# Antibody substitutions against proteinase inhibitor I13

Target, proteinase inhibitor I13 from a flowering plant: MADQCEGKDSWPELLGAQGTVAKETIESENSLVKAEIVLEGTIVPINIRRQCDRVRVWVDTDGIVTRVPTIG

Starting antibody Fv: VH: QVQLVQSGAEVKKPGSSVKVSCKASGGNFSNSQNHWVRQAPGQGLEYLGYIVPRFDTINYNEKFKGRVTITADKSTSTAYMELSSLRSEDTAVYYCARTEASKREPGPSYWGQGTMVTVSS VL: DVVMTQSPLSLPVTLGQPASISCRSSQSLVDDDGDIQLYWFQQRPGQSPRRLIYKVSNLDSGVPDRFSGSGSGTDFTLKISRVEAEDVGVYYCMQLWYMPFTFGQGTKLEIK

Predicted starting complex, target first:
């Protein structure tokens, strides 16, 4: 009985892509989420519950995706 | 070396707004996490929120959501915090602080000098 | 909100003697990487806060080695092995894992 988010919830294929391209791809492939580009080194807060409407797209200083984007 | 210089002290009436600026020199402003913290006279520190200017990544303390707006101007390397609907309990020194992502030393390591905001009728 | 509780709130210390400040969090501060998001700041009279220690035990650049941090889980300690006159001020712990990020109430260190 895990809380399951609807639709595609992971984008391994976007590792190494441009962050802006990744954001557009994610939002087009799952209309229920908003993607937020986050620069590596940013201290971001965590929520107790998994956020099904958000994908954090972690990027380096060149804007290149550094982690597999996933819902949460 | 990173330096943060804040705008000068302000005296405001209840119900008005204040906008405090924080101009950065050194480091990479766009890639930095810019924090806002306040300290009422004789009291401890209270977190307001942050911005990372590169992608407008913003987060607020929910206590202040609706009254606080945090922005950045990359062309001037300046972060702003605006607090609206001021009350007497908003009287405090407002600090900006900065986490340098490229330094791998997390947490706010550079602090501005503080801006005293006094709300009185 | 995660409550950060410091003790003591007032700490008079004889010059050259050790000092110890306790900080307890209401929630675990361990992040997804297994690091602990607990930080210590010093605020000297009339000055802005200054970071001393990041992630429990890592001394910030330029901070004297008489300062040290330790702890795990929810209980943390800042120690000064030999208090000097320049150490007078208020010390805050801070958690940087749950929003809002929160500070302890502060511990005022004075030379008696």
């Amino acid at each position: 009985m895990a809380d399951q988010c609807e639709g595609k919830d992971s984008w391994p294929e976007l590792l190494g892509a441009q962050g802006t391209v990744a954001k557009e791809t994610i939002e087009s492939e799952n209309s229920l989420v908003k993607a937020e580009i986050v620069l590596e080194g940013t201290i971001v807060p965590i929520n107790i519950r998994r956020q099904c409407d958000r994908v954090r797209v972690w990027v380096d200083t060149d804007g290149i995706v550094t982690r597999v984007p996933t819902i949460g | 070396q990173v330096q943060l210089v804040q705008s000068g002290a302000e005296v405001k009436k209840p119900g008005s707004s204040v906008k405090v600026s924080c101009k950065a020199s050194g480091g990479n402003f766009s890639n930095s996490q810019n924090h806002w913290v306040r300290q009422a006279p004789g009291q401890g520190l209270e977190y307001l929120g942050y911005i990372v200017p590169r992608f407008d990544t913003i987060n607020y303390n929910e206590k202040f959501k609706g009254r606080v707006t945090i922005t950045a101007d990359k062309s001037t390397s300046t972060a702003y915090m605006e607090l609206s609907s001021l009350r007497s309990e908003d009287t405090a020194v407002y600090y900006c602080a900065r986490t340098e992502a490229s330094k791998r030393e997390p947490g706010p390591s550079y602090w501005g000098q503080g801006t005293m905001v006094t709300v009185s009728s | 909100d995660v409550v950060m509780t410091q003790s003591p709130l007032s700490l008079p210390v004889t010059l050259g003697q050790p000092a110890s400040i306790s900080c307890r969090s209401s929630q675990s501060l361990v992040d997804d990487d297994g690091d602990i998001q607990l930080y210590w700041f010093q605020q000297r009279p009339g000055q802005s806060p200054r970071r001393l220690i990041y992630k429990v035990s890592n001394l910030d650049s330029g901070v004297p080695d008489r300062f040290s941090g330790s702890g795990s889980g929810t209980d943390f300690t800042l120690k000064i092995s030999r208090v000097e006159a320049e150490d007078v001020g208020v010390y805050y712990c801070m958690q940087l894992w749950y929003m809002p990020f929160t500070f302890g109430q502060g511990t005022k260190l004075e030379i008696k």

The site centres on target residues Glu36 to Ile46, a strand running into a loop rich in hydrophobic side chains, with Val59 and Thr61 alongside. Antibody residues carry HC (heavy chain) or LC (light chain) and are numbered sequentially along each chain. Residues without a chain label belong to the target.

Every structure and effect here comes from a computer prediction, not a measurement. Each candidate modifies the baseline, the best design so far.

## HC p.Asn31Gly

Q: HC Asn31, in CDR-H1, rests against Leu39. How does glycine here affect predicted binding?

A: Very negatively, and the baseline stays. No reliable pose emerges, but losing that contact and loosening the loop are plausible causes.

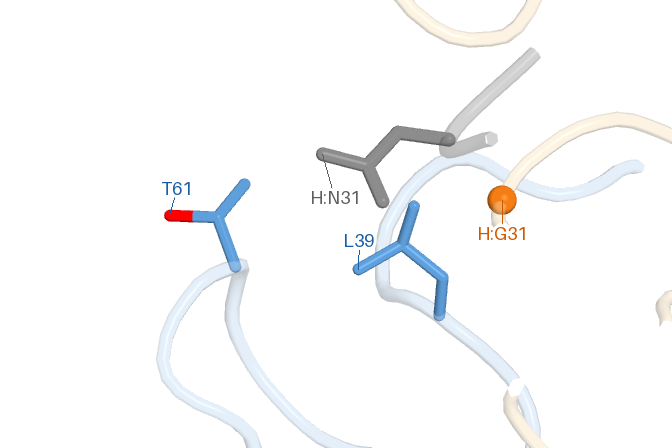
HC p.Asn31Gly near Leu39 and Thr61, with the old residue gray, the new orange and the target's blue. Here and below, any dashes link polar atoms that lie close in one sampled model; a bond that most other predictions lack is treated as absent in the text.

## HC p.Gln33Glu

Q: HC Gln33 touches Thr42 and Ile43, hydrogen-bonding to the latter's backbone. Is glutamate predicted to be affinity-enhancing, affinity-reducing or neutral?

A: Neutral, so the baseline stands. Glutamate has a similar shape and keeps both Ile43 interactions, which may explain the tolerance. Some nearby packing disappears, while HC Tyr50 gains a bond to the Ile43 backbone.

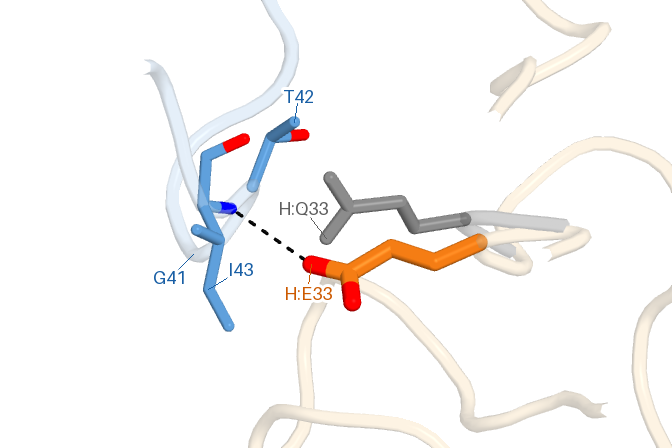
HC p.Gln33Glu beside Gly41, Thr42 and Ile43.

## HC p.Arg54Thr

Q: HC Arg54, in CDR-H2, hydrogen-bonds to the Thr61 backbone. With threonine, does predicted binding go down?

A: Yes, sharply, so arginine stays. The pose is uncertain, but threonine is probably too short to make that bond.

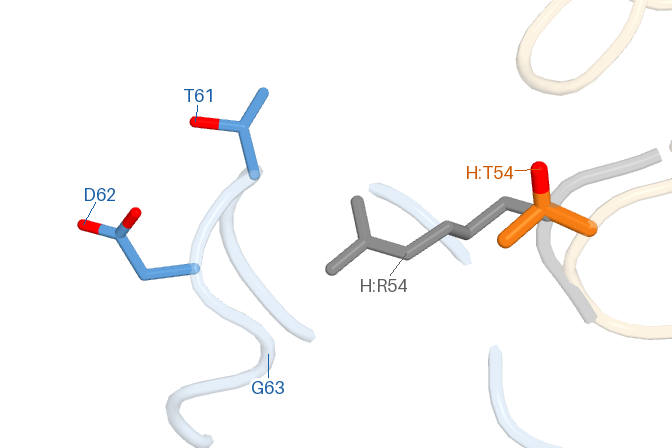
HC p.Arg54Thr near Thr61, Asp62 and Gly63.

## HC p.Thr57Tyr and HC p.Ala101Ile

Q: HC Thr57 touches Glu36 and bonds to the Ile37 backbone, while HC Ala101, in CDR-H3, meets Gly41. What is the predicted impact of tyrosine and isoleucine, respectively?

A: Positive, and this becomes the baseline. The tyrosine gives up the backbone bond but spreads across Glu36, Val38, Thr42 and Val44. The isoleucine covers Leu39, Gly41 and Thr42. Broader packing likely outweighs some contacts lost elsewhere, though this candidate cannot divide the credit.

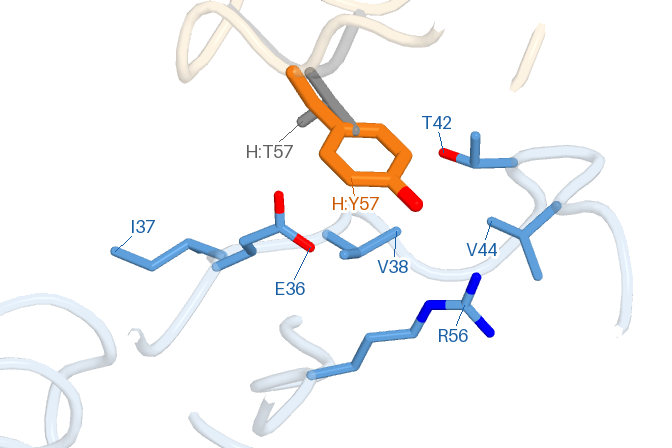
HC p.Thr57Tyr among Glu36, Val38, Thr42, Val44 and Arg56.

## HC p.Val52Ile

Q: HC Val52 now only grazes Leu39 and Thr42. Should isoleucine be expected to enhance affinity, reduce it or leave it alone?

A: Reduce it greatly, so valine stays. There is no dependable pose to inspect; perhaps this part of CDR-H2 has no room for another carbon.

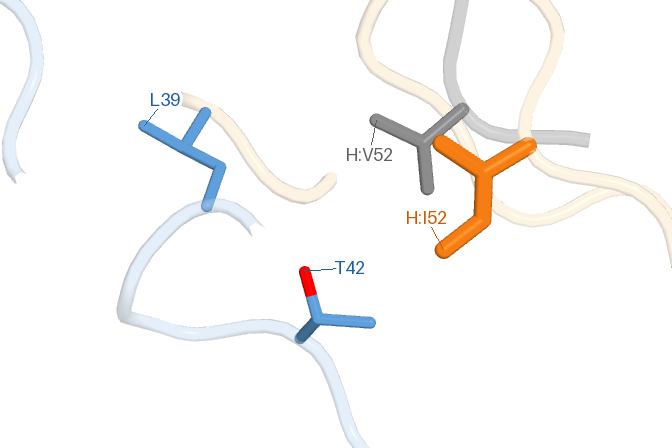
HC p.Val52Ile near Leu39 and Thr42.

## HC p.Thr99Tyr and LC p.Trp97Ile

Q: HC Thr99 brushes Ile43. LC Trp97, in CDR-L3, lies against Ile46, their backbones hydrogen-bonded. With tyrosine and isoleucine in their places, does predicted binding fall?

A: No, it rises, and both join the baseline. The tyrosine bonds to the Gly41 backbone and presses against Ile43, while LC Ile97 keeps both Ile46 interactions. The added bond may help despite lost contacts at Leu39 and Glu40, but neither substitution is tested alone.

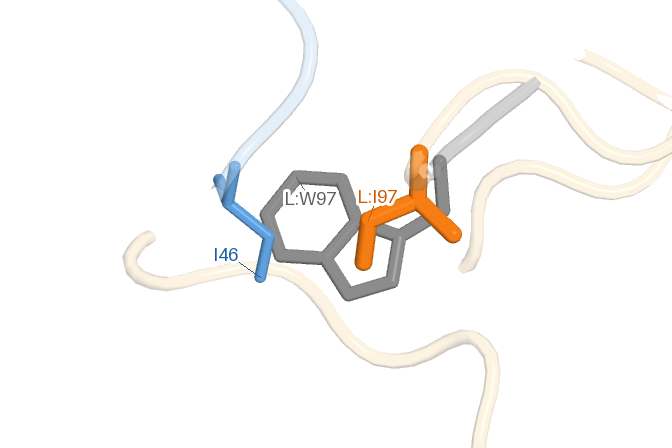
LC p.Trp97Ile beside Ile46.

## HC p.Ile101Ser

Q: HC Ile101 covers Leu39, Gly41 and Thr42. How would you describe serine's effect on modelled binding?

A: Negative, so isoleucine stays. Serine only skims that patch, and HC Tyr99 loses its packing against Ile43. Nonpolar bulk appears useful here.

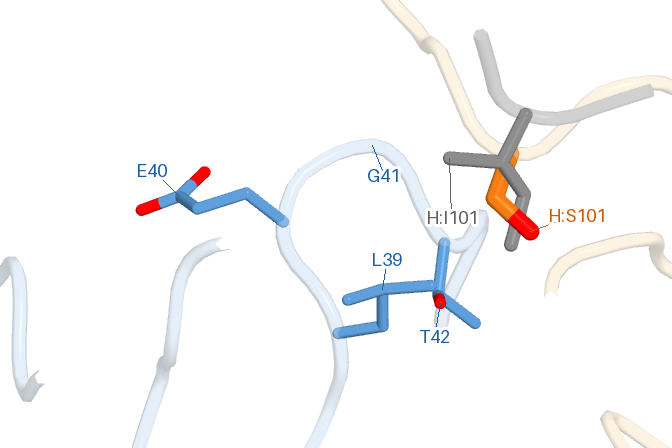
HC p.Ile101Ser facing Leu39 through Thr42.

## HC p.Asn31Val and LC p.Phe101Lys

Q: HC Asn31 contacts Leu39, and LC Phe101 sits against Pro45. How is a candidate with valine and lysine there classified?

A: As strongly affinity-reducing in the prediction, and it is dropped. The pose shifts: valine meets Thr61, lysine finds no stable partner, and HC Gln33 lets go of Ile43. A charge probably suits the nonpolar proline ring poorly, although either substitution could be responsible.

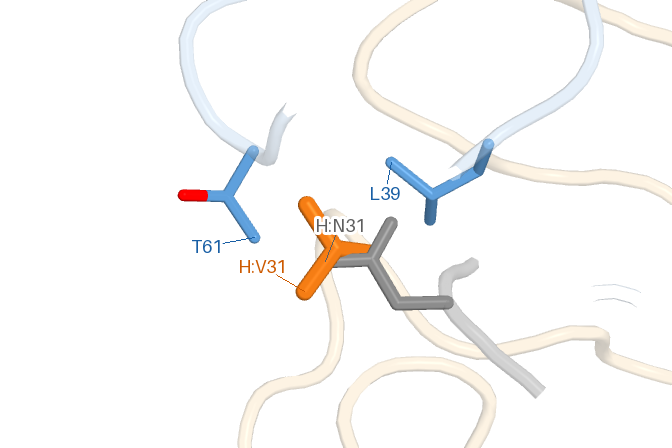
HC p.Asn31Val near Leu39 and Thr61.

## LC p.Ile97Met

Q: LC Ile97 holds Ile46 through packing and a backbone hydrogen bond. Does methionine lower predicted binding?

A: No, it stays about level, and the baseline is unchanged. Both interactions persist, and LC Asp31 gains contact with Ile46. A bond between backbones may leave some freedom in the choice of hydrophobic side chain.

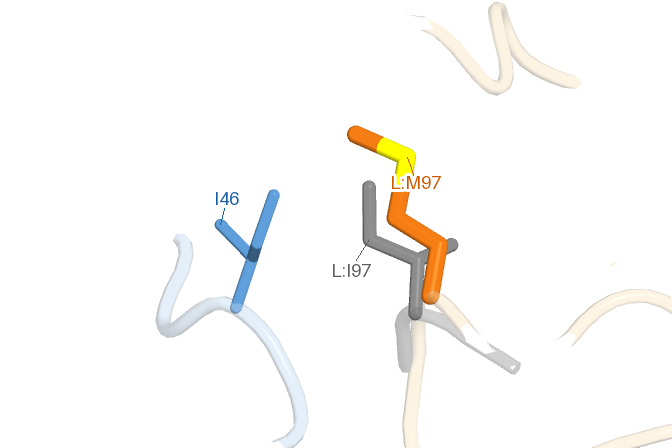
LC p.Ile97Met beside Ile46.

## LC p.Tyr98Gly

Q: LC Tyr98 also leans on Ile46. What does glycine do to predicted binding?

A: It improves it, making a new baseline. Glycine scarcely reaches Pro45, so contacts do not explain the gain. Less crowding or greater backbone freedom might.

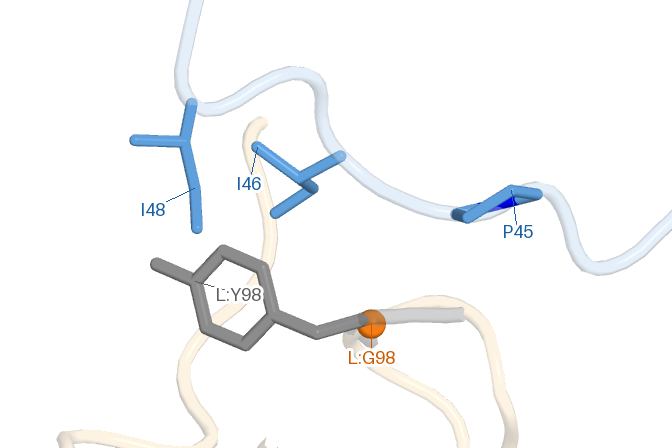
LC p.Tyr98Gly near Pro45, Ile46 and Ile48.

## HC p.Arg54Ser and HC p.Phe55Met

Q: HC Arg54 bonds to the Thr61 backbone, and HC Phe55 covers Ile37 and Val59. Are serine and methionine together enhancing, reducing or neutral for predicted affinity?

A: Reducing, so neither is kept. Methionine preserves the ring's partners and adds Leu39, but serine loses the bond and merely brushes Leu39. The missing bond is a likely cause, consistent with the threonine candidate.

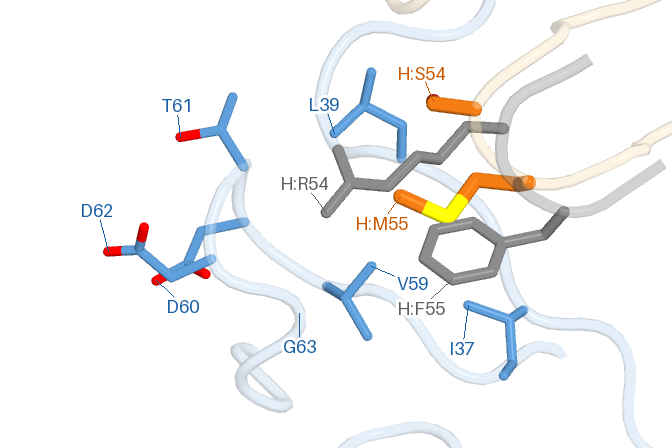
HC p.Arg54Ser and HC p.Phe55Met near Ile37, Leu39, Val59 and Thr61.

## HC p.Arg54Val and HC p.Tyr99Phe

Q: HC Arg54 and HC Tyr99 bond to the backbones of Thr61 and Gly41. After changing them to valine and phenylalanine, does predicted binding drop?

A: Yes, and the baseline holds. Neither replacement keeps a steady target contact. Both side chains lack hydrogen-bonding groups, which probably matters, though their separate costs are unknown.

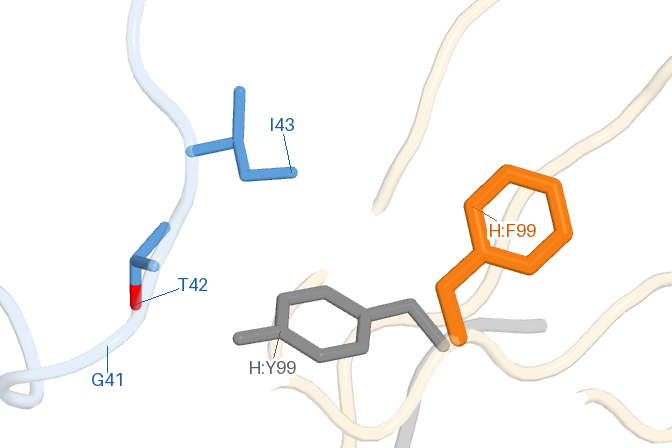
HC p.Tyr99Phe beside Gly41, Thr42 and Ile43.

## LC p.Asp32Trp and LC p.Gly98Phe

Q: LC Asp32, in CDR-L1, lightly touches Ile46, as LC Gly98 does Pro45. What impact are tryptophan and phenylalanine predicted to have?

A: A negative one, so both are set aside. Each settles against Ile46, while HC Tyr99 loses packing with Gly41. Together with the earlier glycine result, this suggests that aromatic bulk at LC position 98 is unhelpful, though tryptophan may contribute.

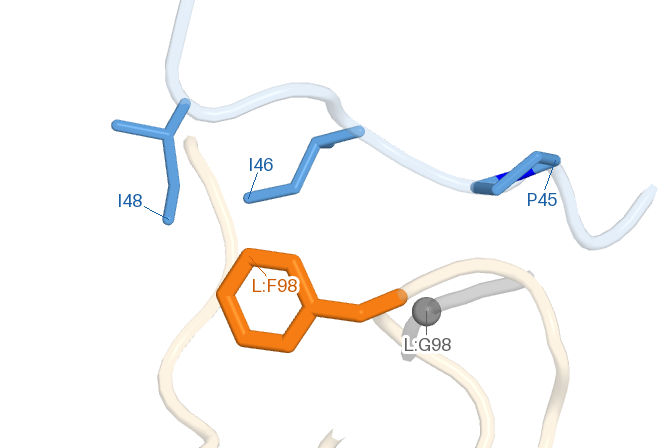
LC p.Gly98Phe near Pro45, Ile46 and Ile48.

## LC p.Asp32Ser and LC p.Leu96Ile

Q: LC Asp32 grazes Ile46, and LC Leu96 rests on Ile43. Do serine and isoleucine enhance, reduce or preserve computed affinity?

A: They reduce it greatly, and the baseline stays. Both retain their predecessors' contacts, but LC Phe101 loses Pro45 and HC Tyr50 gains a bond to Ile43. Isoleucine's branching may disturb CDR-L3, though the contacts hardly explain so large a drop.

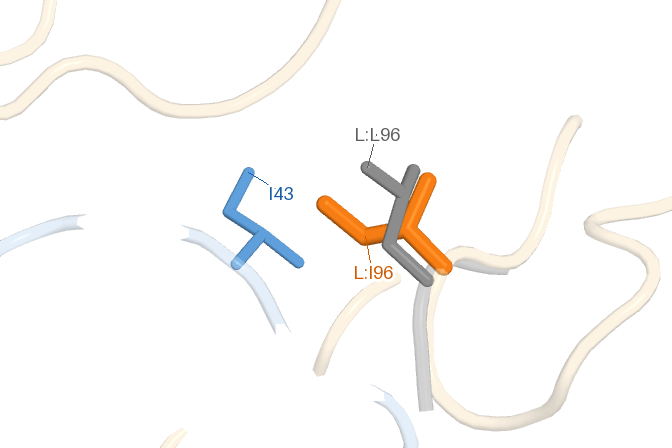
LC p.Leu96Ile beside Ile43.

## HC p.Gln33Trp and LC p.Asp31Tyr

Q: HC Gln33 touches Ile43 and bonds to its backbone, while LC Asp31 contacts Ile46. With tryptophan and tyrosine, does predicted binding go down?

A: Yes, steeply, and neither is carried forward. No trustworthy pose results. Crowding or loss of the glutamine's bond could be the cause.

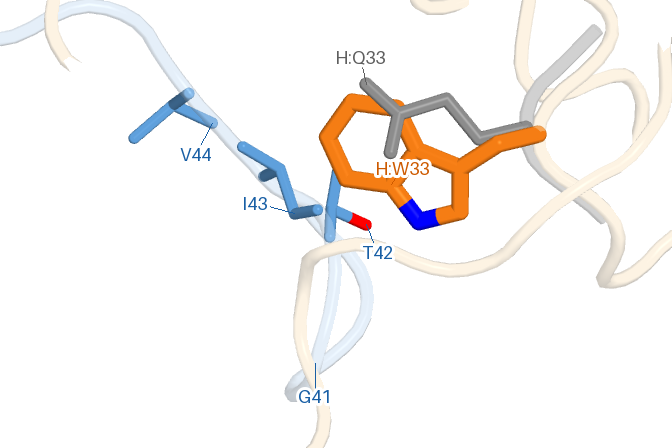
HC p.Gln33Trp laid onto the baseline pose, beside Gly41 through Val44.

## The resulting design

The best design carries HC p.Thr57Tyr, HC p.Thr99Tyr, HC p.Ala101Ile, LC p.Trp97Ile and LC p.Tyr98Gly. Its predicted binding is far better than the start's. In its confidently modelled interface, HC Tyr57 also hydrogen-bonds to Arg56.

Its sequence: VH: QVQLVQSGAEVKKPGSSVKVSCKASGGNFSNSQNHWVRQAPGQGLEYLGYIVPRFDYINYNEKFKGRVTITADKSTSTAYMELSSLRSEDTAVYYCARYEISKREPGPSYWGQGTMVTVSS VL: DVVMTQSPLSLPVTLGQPASISCRSSQSLVDDDGDIQLYWFQQRPGQSPRRLIYKVSNLDSGVPDRFSGSGSGTDFTLKISRVEAEDVGVYYCMQLIGMPFTFGQGTKLEIK

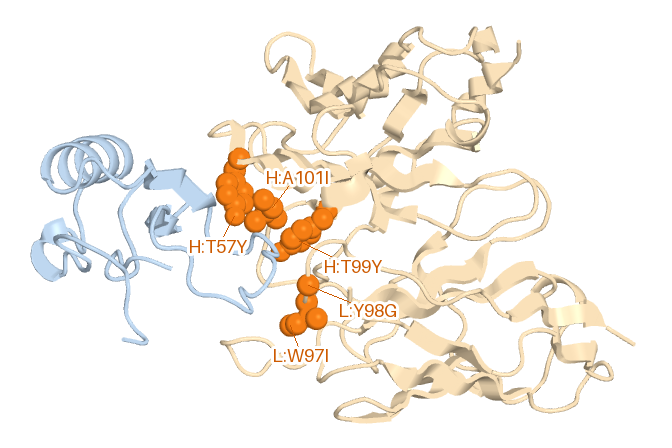
The whole complex, with the target pale blue, the antibody pale orange and substituted side chains as orange spheres.

## What this target wants

The predictions favor polar side chains that reach the target's backbone: HC Arg54 to Thr61, HC Tyr99 to Gly41, and glutamine or glutamate at HC position 33 to Ile43.

Around these, they favor aromatic or aliphatic packing: HC Phe55 and HC Tyr57 along the strands, HC Ile101 over Leu39, LC Leu96 on Ile43, and HC Tyr50, LC Met99 and LC Phe101 around Pro45. Near Ile46, isoleucine or methionine suits LC position 97, and glycine suits LC position 98.

They disfavor shortening HC Arg54, enlarging HC Val52, or trimming HC Asn31 to glycine or HC Ile101 to serine. Paired substitutions also caution, less directly, against lysine facing Pro45, isoleucine at LC position 96, and large aromatics at HC position 33 or around Ile46.